The target is the CAI-1 autoinducer sensor kinase/phosphatase CqsS from an unclassified Flavobacterium.

Target sequence: MDNEAVVDCGVEKRQINTTNNILPDVYDLGGKTILVVEDNSINQMVIKMITKKWLNTTVIYANNGQEGIEVIKTNKIDIVLMDLQMPVMDGYGATQAIRSGAAGLENVAIPIIAVTADVMEVTKKQIEQIGMNNYISKPIKKQELYEMVKELVF

Starting nanobody, numbered sequentially along the chain: EVQLLESGGGEVQPGGSLRLSCAASGFTVEEYIMSWYRQAPGKQREWVSHIMGGKYIDYAESVKGRFTISRDNAKNTLYLQMSSLRAEDTAVYYCARNDRLRRGYSLVWGQGTLVTVKP

Predicted complex (target, then binder):
């Protein structure tokens, strides 16, 4: 039976389908590229460790929102993991730049997952309002990340 | 029905100023990412500026310090104040709203207003 987690503040979180009963033995994104926008090197390392054995997967790292925008302008990015609180340009500002087309008209629709330690209702509403597609709470769980990425890119 | 209607374009001498307006109906500008684009003849449409809330305002490098984006929530209208205009600013200027689709995003465009800066 599918479980749907509906976010009351209007951010819709798709549930991982637990009725599948099969955890992937192989994590494979079929040639997709993830951009991780995160200013904390420890948090980047966590994601590096989570994804290091993922097949056909490219992961690019940016240290703030402005660097993330520049990466999007010069690389084909299929999905963004966007930390919300960063110096220089926070995750909300970076998302606005992507959605407004400031990072290129061809990139307006890139799926964006908010990465946050805070899942309060006000935060969920802000995530939806600025145009993010979903969120994942810290600490990031490998299976949840994989399923959410696959759902948004395929 | 969502509509964006630009106005305020015209001819101006180099160094002059214009204020563009984008009257919106069918939605509240305060709730959306709003932007200005421009398209010179024979060129691709390029981003000029965007606004959402009071904190998230930015500009293309080519217009920083010369253009100011703002909005009037009571009139549901987006503005672009242009000053120190140059020949390269000649373009059709478009107002745009980010359109949130369930799994995608796109821009909803106005019809445009022509700005001509005489050489």
């Amino acid at each position: 039976m599918d479980n749907e987690a509906v976010v009351d503040c209007g951010v819709e979180k798709r549930q991982i389908n637990t009725t599948n009963n099969i955890l992937p033995d192989v994590y494979d994104l079929g040639g997709k590229t993830i951009l991780v926008v995160e200013d904390n090197s420890i948090n980047q390392m966590v994601i590096k460790m989570i994804t290091k054995k993922w097949l056909n997967t490219t992961v690019i790292y940016a240290n703030n929102g402005q660097e993330g925008i520049e990466v999007i302008k010069t690389n084909k990015i299929d999905i963004v993991l966007m930390d919300l609180q960063m110096p220089v340009m926070d995750g909300y500002g970076a998302t606005q730049a992507i959605r407004s087309g400031a990072a290129g008209l061809e990139n307006v629709a890139i799926p964006i997952i908010a990465v946050t330690a805070d899942v309060m209702e006000v935060t969920k509403k802000q995530i939806e309002q600025i145009g993010m597609n979903n969120y994942i709470s810290k600490p990031i769980k490998k299976q949840e990340l994989y399923e959410m990425v696959k759902e948004l890119v395929f | 029905e969502v509509q964006l209607l630009e106005s305020g374009g015209g001819e101006v001498q180099p160094g002059g100023s214009l204020r563009l307006s984008c009257a919106a109906s069918g939605f509240t500008v305060e709730e959306y990412i709003m932007s200005w684009y421009r398209q010179a003849p024979g060129k691709q449409r390029e981003w000029v500026s965007h606004i959402m809330g009071g904190k998230y305002i930015d500009y293309a490098e080519s217009v920083k310090g010369r253009f100011t984006i703002s909005r009037d929530n009571a009139k549901n209208t987006l503005y672009l104040q242009m000053s120190s205009l140059r020949a390269e600013d000649t373009a059709v200027y478009y107002c745009a709203r980010n359109d949130r689709l369930r799994r995608g995003y796109s821009l909803v465009w106005g019809q445009g207003t022509l700005v001509t800066v005489k050489p």

Every structure and outcome here is computed, and none rests on a measurement.

## Candidate 1: Ile51Val and Ser106Phe

Under Ile51Val and Ser106Phe, predicted affinity for the target goes down sharply. In the starting binder, Ile51 in CDR2 only grazes target Gln96, and Ser106 in CDR3 only grazes target Val108. The variant cannot be placed reliably on the target. Such light contacts do not explain the loss, and neither change can be singled out. The starting design remains the running best.

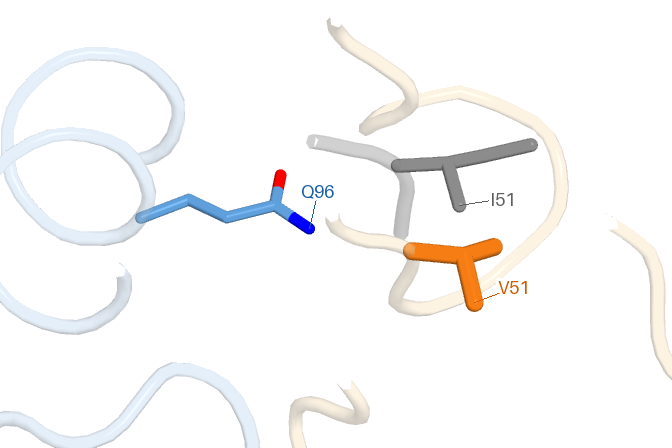
Ile51Val beside target Gln96, with the old side chain in gray, the new one in orange and the target in blue. These views use one predicted model apiece and draw its polar contacts as dashes; the text counts only contacts that most of the models share.

## Candidate 2: Asp58Pro and Arg102Lys

There is reason to expect that Asp58Pro with Arg102Lys makes binding weaker. Binder Asp58 in CDR2 brushes target Met89, while binder Arg102 in CDR3 has no consistent partner. The variant's position is uncertain. Proline restricts the backbone and may distort the end of CDR2, although its effect is not isolated. Both changes are dropped.

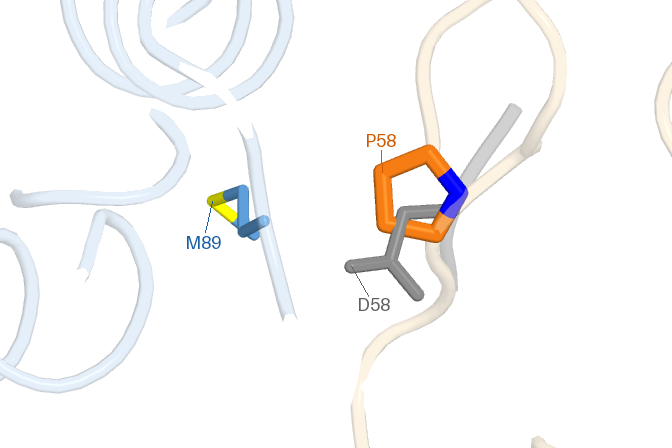
Asp58Pro near target Met89, with the variant laid onto the earlier pose.

## Candidate 3: Met52Gly and Gly53Pro

Engineered into the running best, Met52Gly and Gly53Pro tighten predicted binding. Before these CDR2 changes, binder Met52 lies against target Gln129 and Ile130, and binder Gly53 makes no lasting contact. Afterward, both new residues form backbone hydrogen bonds to target Gln96, and the proline rests on target Ile130. Binder Tyr56 loses its own backbone bond to that glutamine.

A flexible glycine beside a rigid proline may let the loop settle closer to the target helix. The credit belongs to the pair, and both are carried forward.

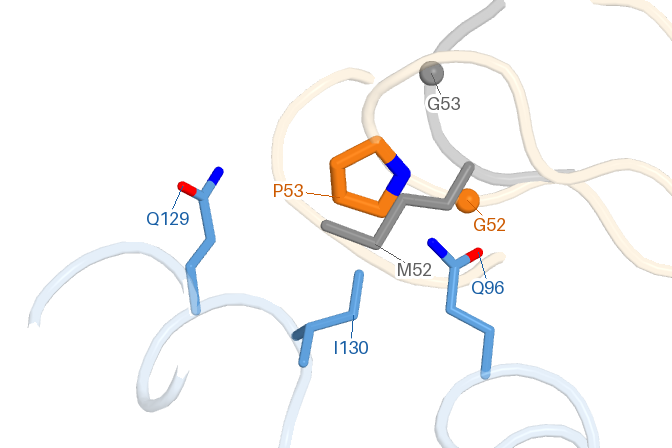
Met52Gly and Gly53Pro with target Gln96, Gln129 and Ile130.

## Candidate 4: His50Asn and Tyr56Phe

Modelled binding strength for the His50Asn and Tyr56Phe variant seems far lower than for the running best. Binder His50 in CDR2 sits against target Gln96, Ala97 and Ser100, hydrogen bonding to the serine. Binder Tyr56 covers target Asp90, Tyr92, Gly93 and Gln96, hydrogen bonding to the aspartate.

No dependable complex emerges for the variant. Phenylalanine lacks tyrosine's hydroxyl, and asparagine offers less packing surface than histidine, so either could be responsible. Neither is kept.

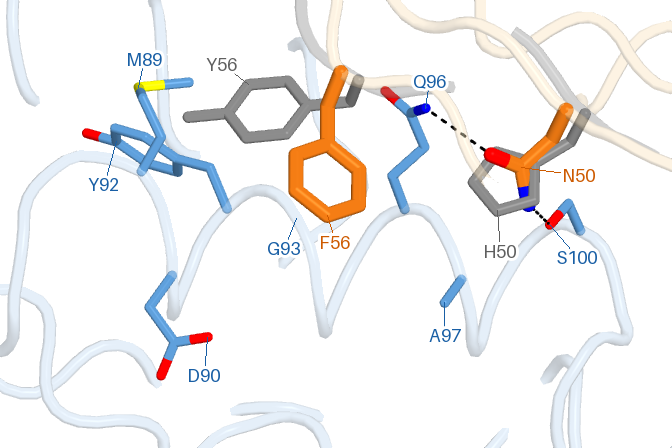
His50Asn and Tyr56Phe among target residues including Asp90, Tyr92, Gln96 and Ser100.

## Candidate 5: Leu107Tyr

Under Leu107Tyr, computed affinity falls steeply. Binder Leu107 in CDR3 lightly touches target Arg99, Ser100 and Leu105, whereas the tyrosine variant has no well-defined placement. Perhaps leucine's size and shape help support the loop, since its direct contacts are too slight to explain the result. Leucine stays.

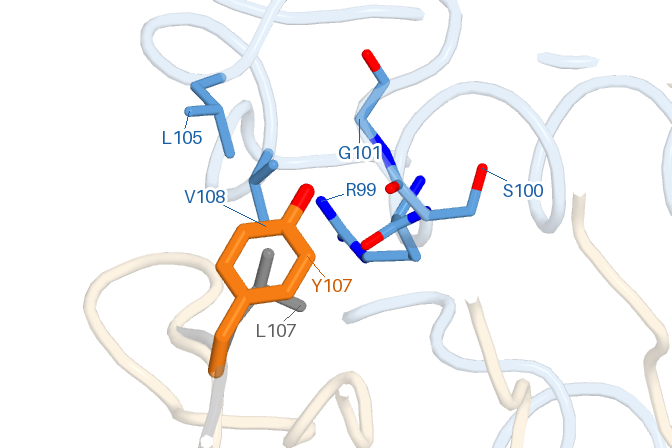
Leu107Tyr superposed on the earlier pose, near target Arg99, Ser100 and Leu105.

## Candidate 6: Leu107Arg

Leu107Arg is expected to make binding much weaker. The nanobody adopts a different pose, in which the arginine finds no steady partner in place of leucine's light contacts. With both an aromatic and a charged replacement faring poorly, the position appears to prefer an aliphatic side chain. The change is discarded.

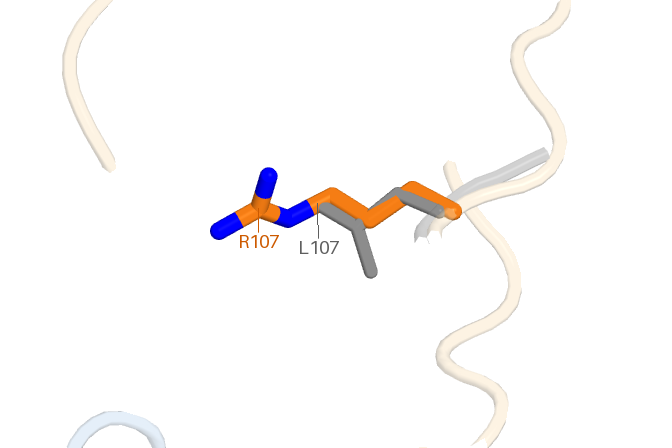
Leu107Arg with the old binder laid onto the new pose and no target residue close enough to draw.

## Candidate 7: Glu31Arg

Introduced into the running best, Glu31Arg greatly loosens predicted binding. Binder Glu31 in CDR1 only skims target Gln129, and the variant finds no convincing position. Reversing the charge might disturb the loop or its electrostatic surroundings, but the contacts leave the cause open. Glutamate is retained.

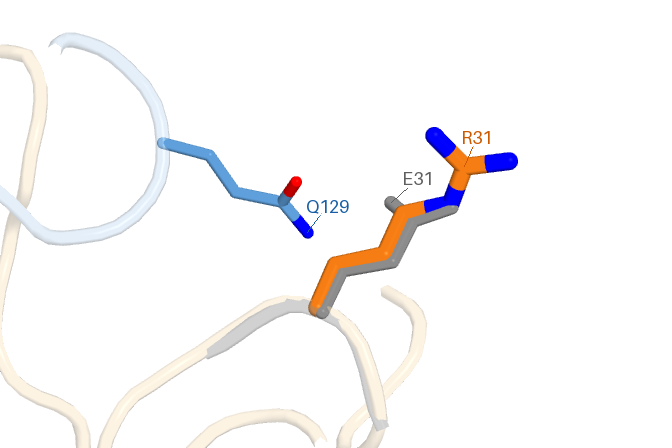
Glu31Arg overlaid on the earlier pose beside target Gln129.

## Candidate 8: Ile33Ser

Predicted binding for the Ile33Ser variant looks far weaker than for the running best. Binder Ile33 in CDR1 nestles against target Gln96, Arg99 and Ser100, and with serine the complex becomes uncertain. Even polar residues such as glutamine and arginine have methylene groups on which a hydrophobic side chain can rest. Serine is probably too small and polar to use that surface, and it is not adopted.

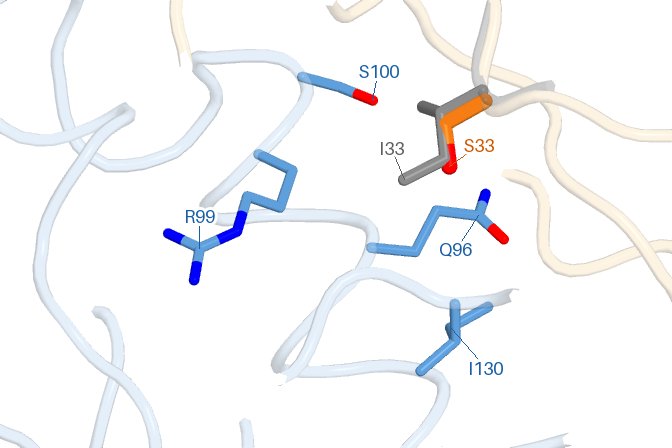
Ile33Ser with target Gln96, Arg99, Ser100 and Ile130.

## Candidate 9: Gly54Leu

Under Gly54Leu, predicted affinity goes up substantially. Binder Gly54 in CDR2 has no regular contact, whereas leucine reaches target Tyr92, Gln126 and Ile130. Nearby, a backbone hydrogen bond to target Gln96 passes from binder Pro53 back to binder Tyr56, which stops packing against that glutamine.

The gain plausibly comes from covering the target's aromatic and aliphatic surface with a hydrophobic side chain where there was none. This candidate becomes the running best.

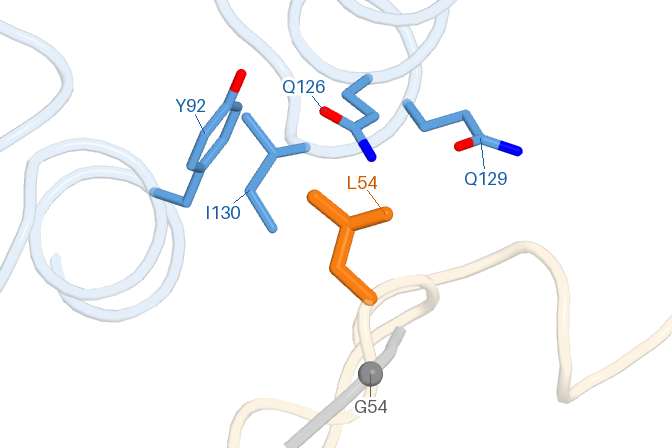
Gly54Leu with target Tyr92, Gln126, Gln129 and Ile130.

## Candidate 10: Ile33Tyr

There is reason to expect that Ile33Tyr makes binding far weaker. Isoleucine's fit against target Gln96, Arg99 and Ser100 gives way to a complex with no reliable arrangement. The ring may be too bulky for the space. Taken with the serine result, this suggests a narrow size preference, and isoleucine stays.

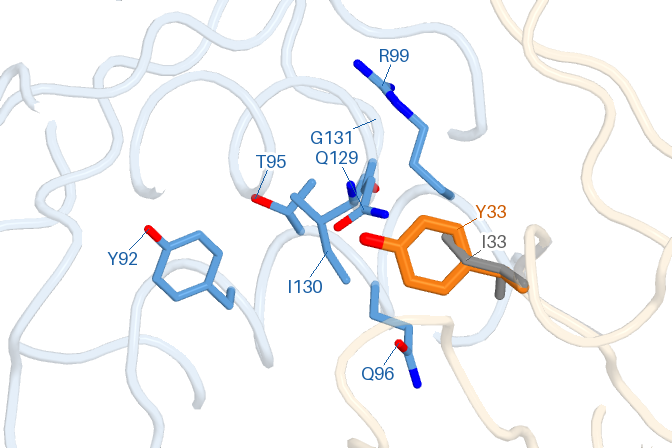
Ile33Tyr laid onto the earlier pose, among target residues including Gln96, Arg99 and Ile130.

## Candidate 11: Ile33Glu and Ser35Ile

Built into the running best, Ile33Glu and Ser35Ile loosen modelled binding severely. In CDR1, the glutamate still meets target Gln96, Arg99 and Ser100, and binder Ile35 presses on target Ser100, which the old serine only brushed. Binder Trp47 gains a hydrogen bond to target Ser100, and binder Tyr105 gains contact with target Ala109.

Added contacts therefore need not mean a better design. The cost of partly burying a charge may outweigh them, though crowding by the new isoleucine is also possible. The pair is set aside.

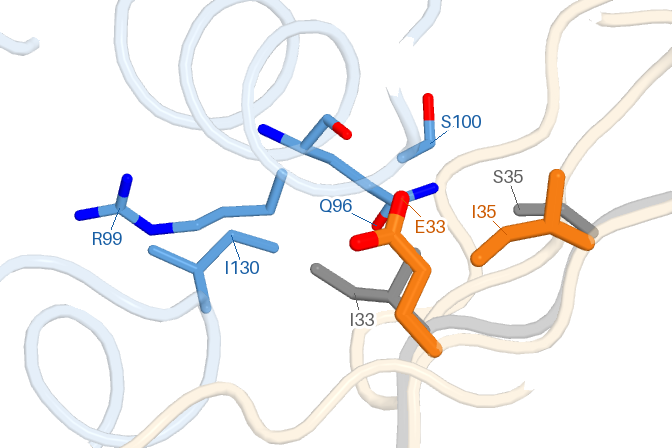
Ile33Glu and Ser35Ile with target Gln96, Arg99, Ser100 and Ile130.

## Candidate 12: His50Leu

Computed binding strength for the His50Leu variant seems about level with the running best. Leucine keeps histidine's packing against target Gln96, Ala97 and Ser100 but gives up the hydrogen bond to the serine. Binder Trp47 now bonds to that serine and touches target Gly101, and binder Ile33 reaches target Ile130. Binder Tyr56 loses its contact with target Tyr92 and its backbone bond to target Gln96.

These shifts may cancel, and filling the space appears to matter more here than histidine's hydrogen bond. The running best keeps histidine.

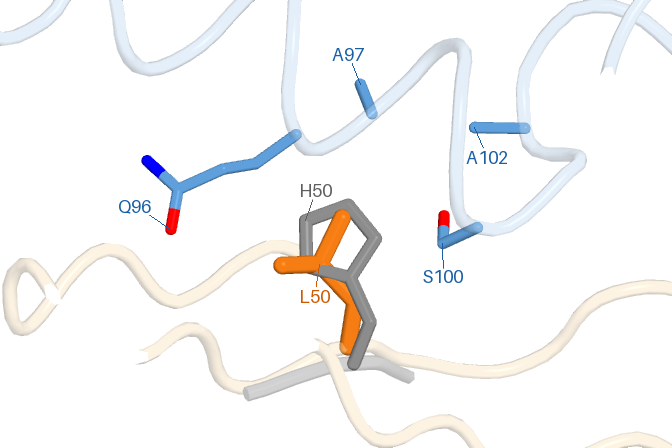
His50Leu with target Gln96, Ala97, Ser100 and Ala102.

## Candidate 13: Gly52Phe and Leu54Arg

Under Gly52Phe and Leu54Arg, predicted affinity drops heavily. In the running best, Gly52 makes a backbone hydrogen bond to target Gln96, and binder Leu54 covers target Tyr92, Gln126 and Ile130. The variant yields no trustworthy placement. Phenylalanine could push the loop off the helix, and arginine could bring charge onto a largely nonpolar patch. Their effects cannot be separated, and neither is kept.

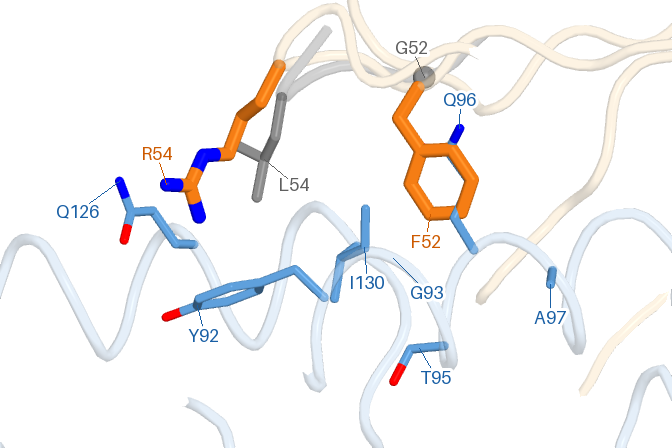
Gly52Phe and Leu54Arg superposed on the earlier pose, near target Tyr92, Gln96, Gln126 and Ile130.

## Candidate 14: Lys55Gly

Lys55Gly is expected to make binding stronger. Binder Lys55 in CDR2 forms a salt bridge with target Asp90 in the starting design, but has no stable partner in the running best. Glycine has none either, and binder Arg100 loses a hydrogen bond to the backbone of target Gln129. The contacts do not explain the gain, although glycine may ease the turn beside binder Leu54. The change is carried forward.

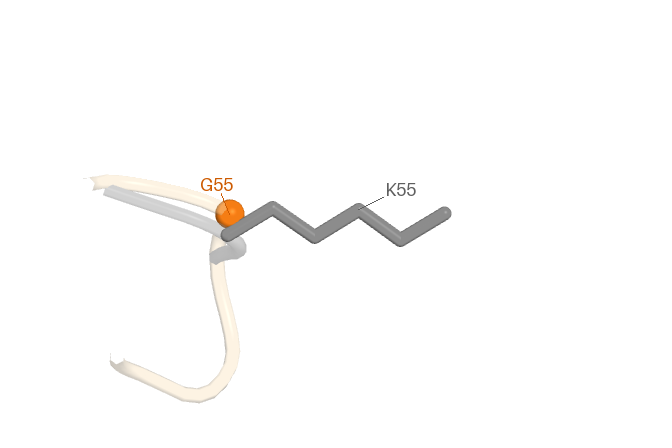
Lys55Gly, with no target residue near enough to draw.

## Candidate 15: Gly52Lys and Arg100Ser

Engineered into the running best, Gly52Lys and Arg100Ser greatly weaken predicted binding. At this stage binder Gly52 only grazes target Gln96, and binder Arg100 in CDR3 skims target Gln129. The variant's placement is unresolved. A long side chain may not fit at binder position 52, but losing the arginine could also matter. Both changes are rejected.

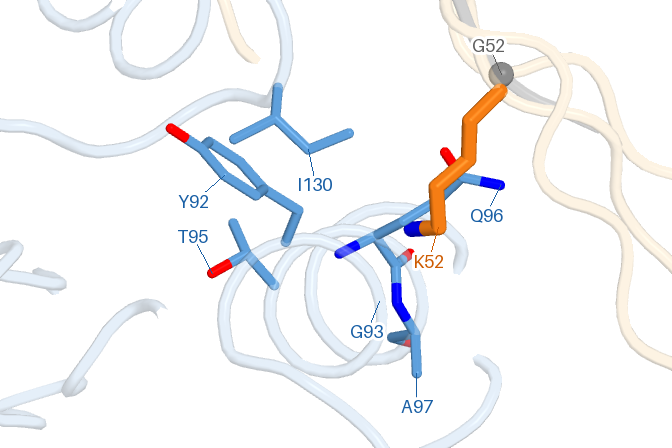
Gly52Lys overlaid on the earlier pose, near target Tyr92, Gly93, Gln96 and Ile130.

## What this target wants

The overall best design is candidate 14, which carries Met52Gly, Gly53Pro, Gly54Leu and Lys55Gly. It is predicted to bind far better than the start, with a confidently modelled interface.

Its sequence: EVQLLESGGGEVQPGGSLRLSCAASGFTVEEYIMSWYRQAPGKQREWVSHIGPLGYIDYAESVKGRFTISRDNAKNTLYLQMSSLRAEDTAVYYCARNDRLRRGYSLVWGQGTLVTVKP

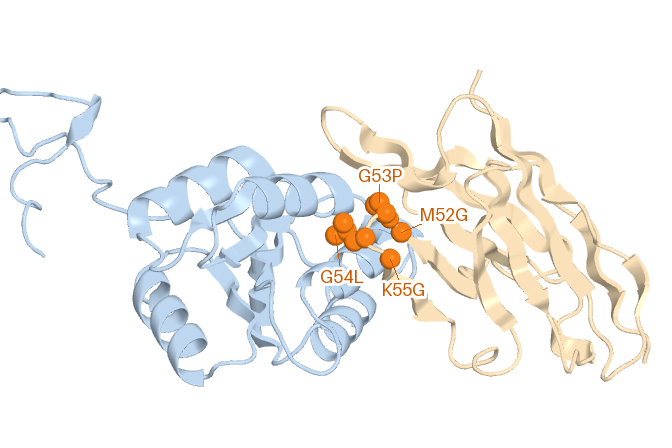
The final complex, with the target in pale blue, the binder in pale orange and the side chains that differ from the start as orange spheres.

The predictions favor close packing along the target helix from Tyr92 to Ser100. On the binder, this means isoleucine at 33, histidine or leucine at 50, and tyrosine at 56, which also hydrogen bonds to target Asp90. They favor a Gly-Pro-Leu-Gly stretch at binder positions 52 to 55, with the proline against target Gln129 and the leucine over target Tyr92, Gln126, Gln129 and Ile130.

Other binder residues support the modelled interface but are never varied. Framework Tyr37 hydrogen bonds to the backbone of target Ser100 and Gly101, while CDR3 Asn98 and Tyr105 do so at target Arg99 and Gly131, respectively. Framework Trp47 rests on target Ala102, and framework Trp109 on target Leu105.

On the binder, the predictions argue against serine or tyrosine at 33, tyrosine or arginine at 107, and arginine at 31. Less certainly, because the evidence comes from paired changes, they discourage large side chains at 52, charge at 33 or 54, and removing the hydroxyl at 56. Even a residue with little target contact cannot be assumed free to change.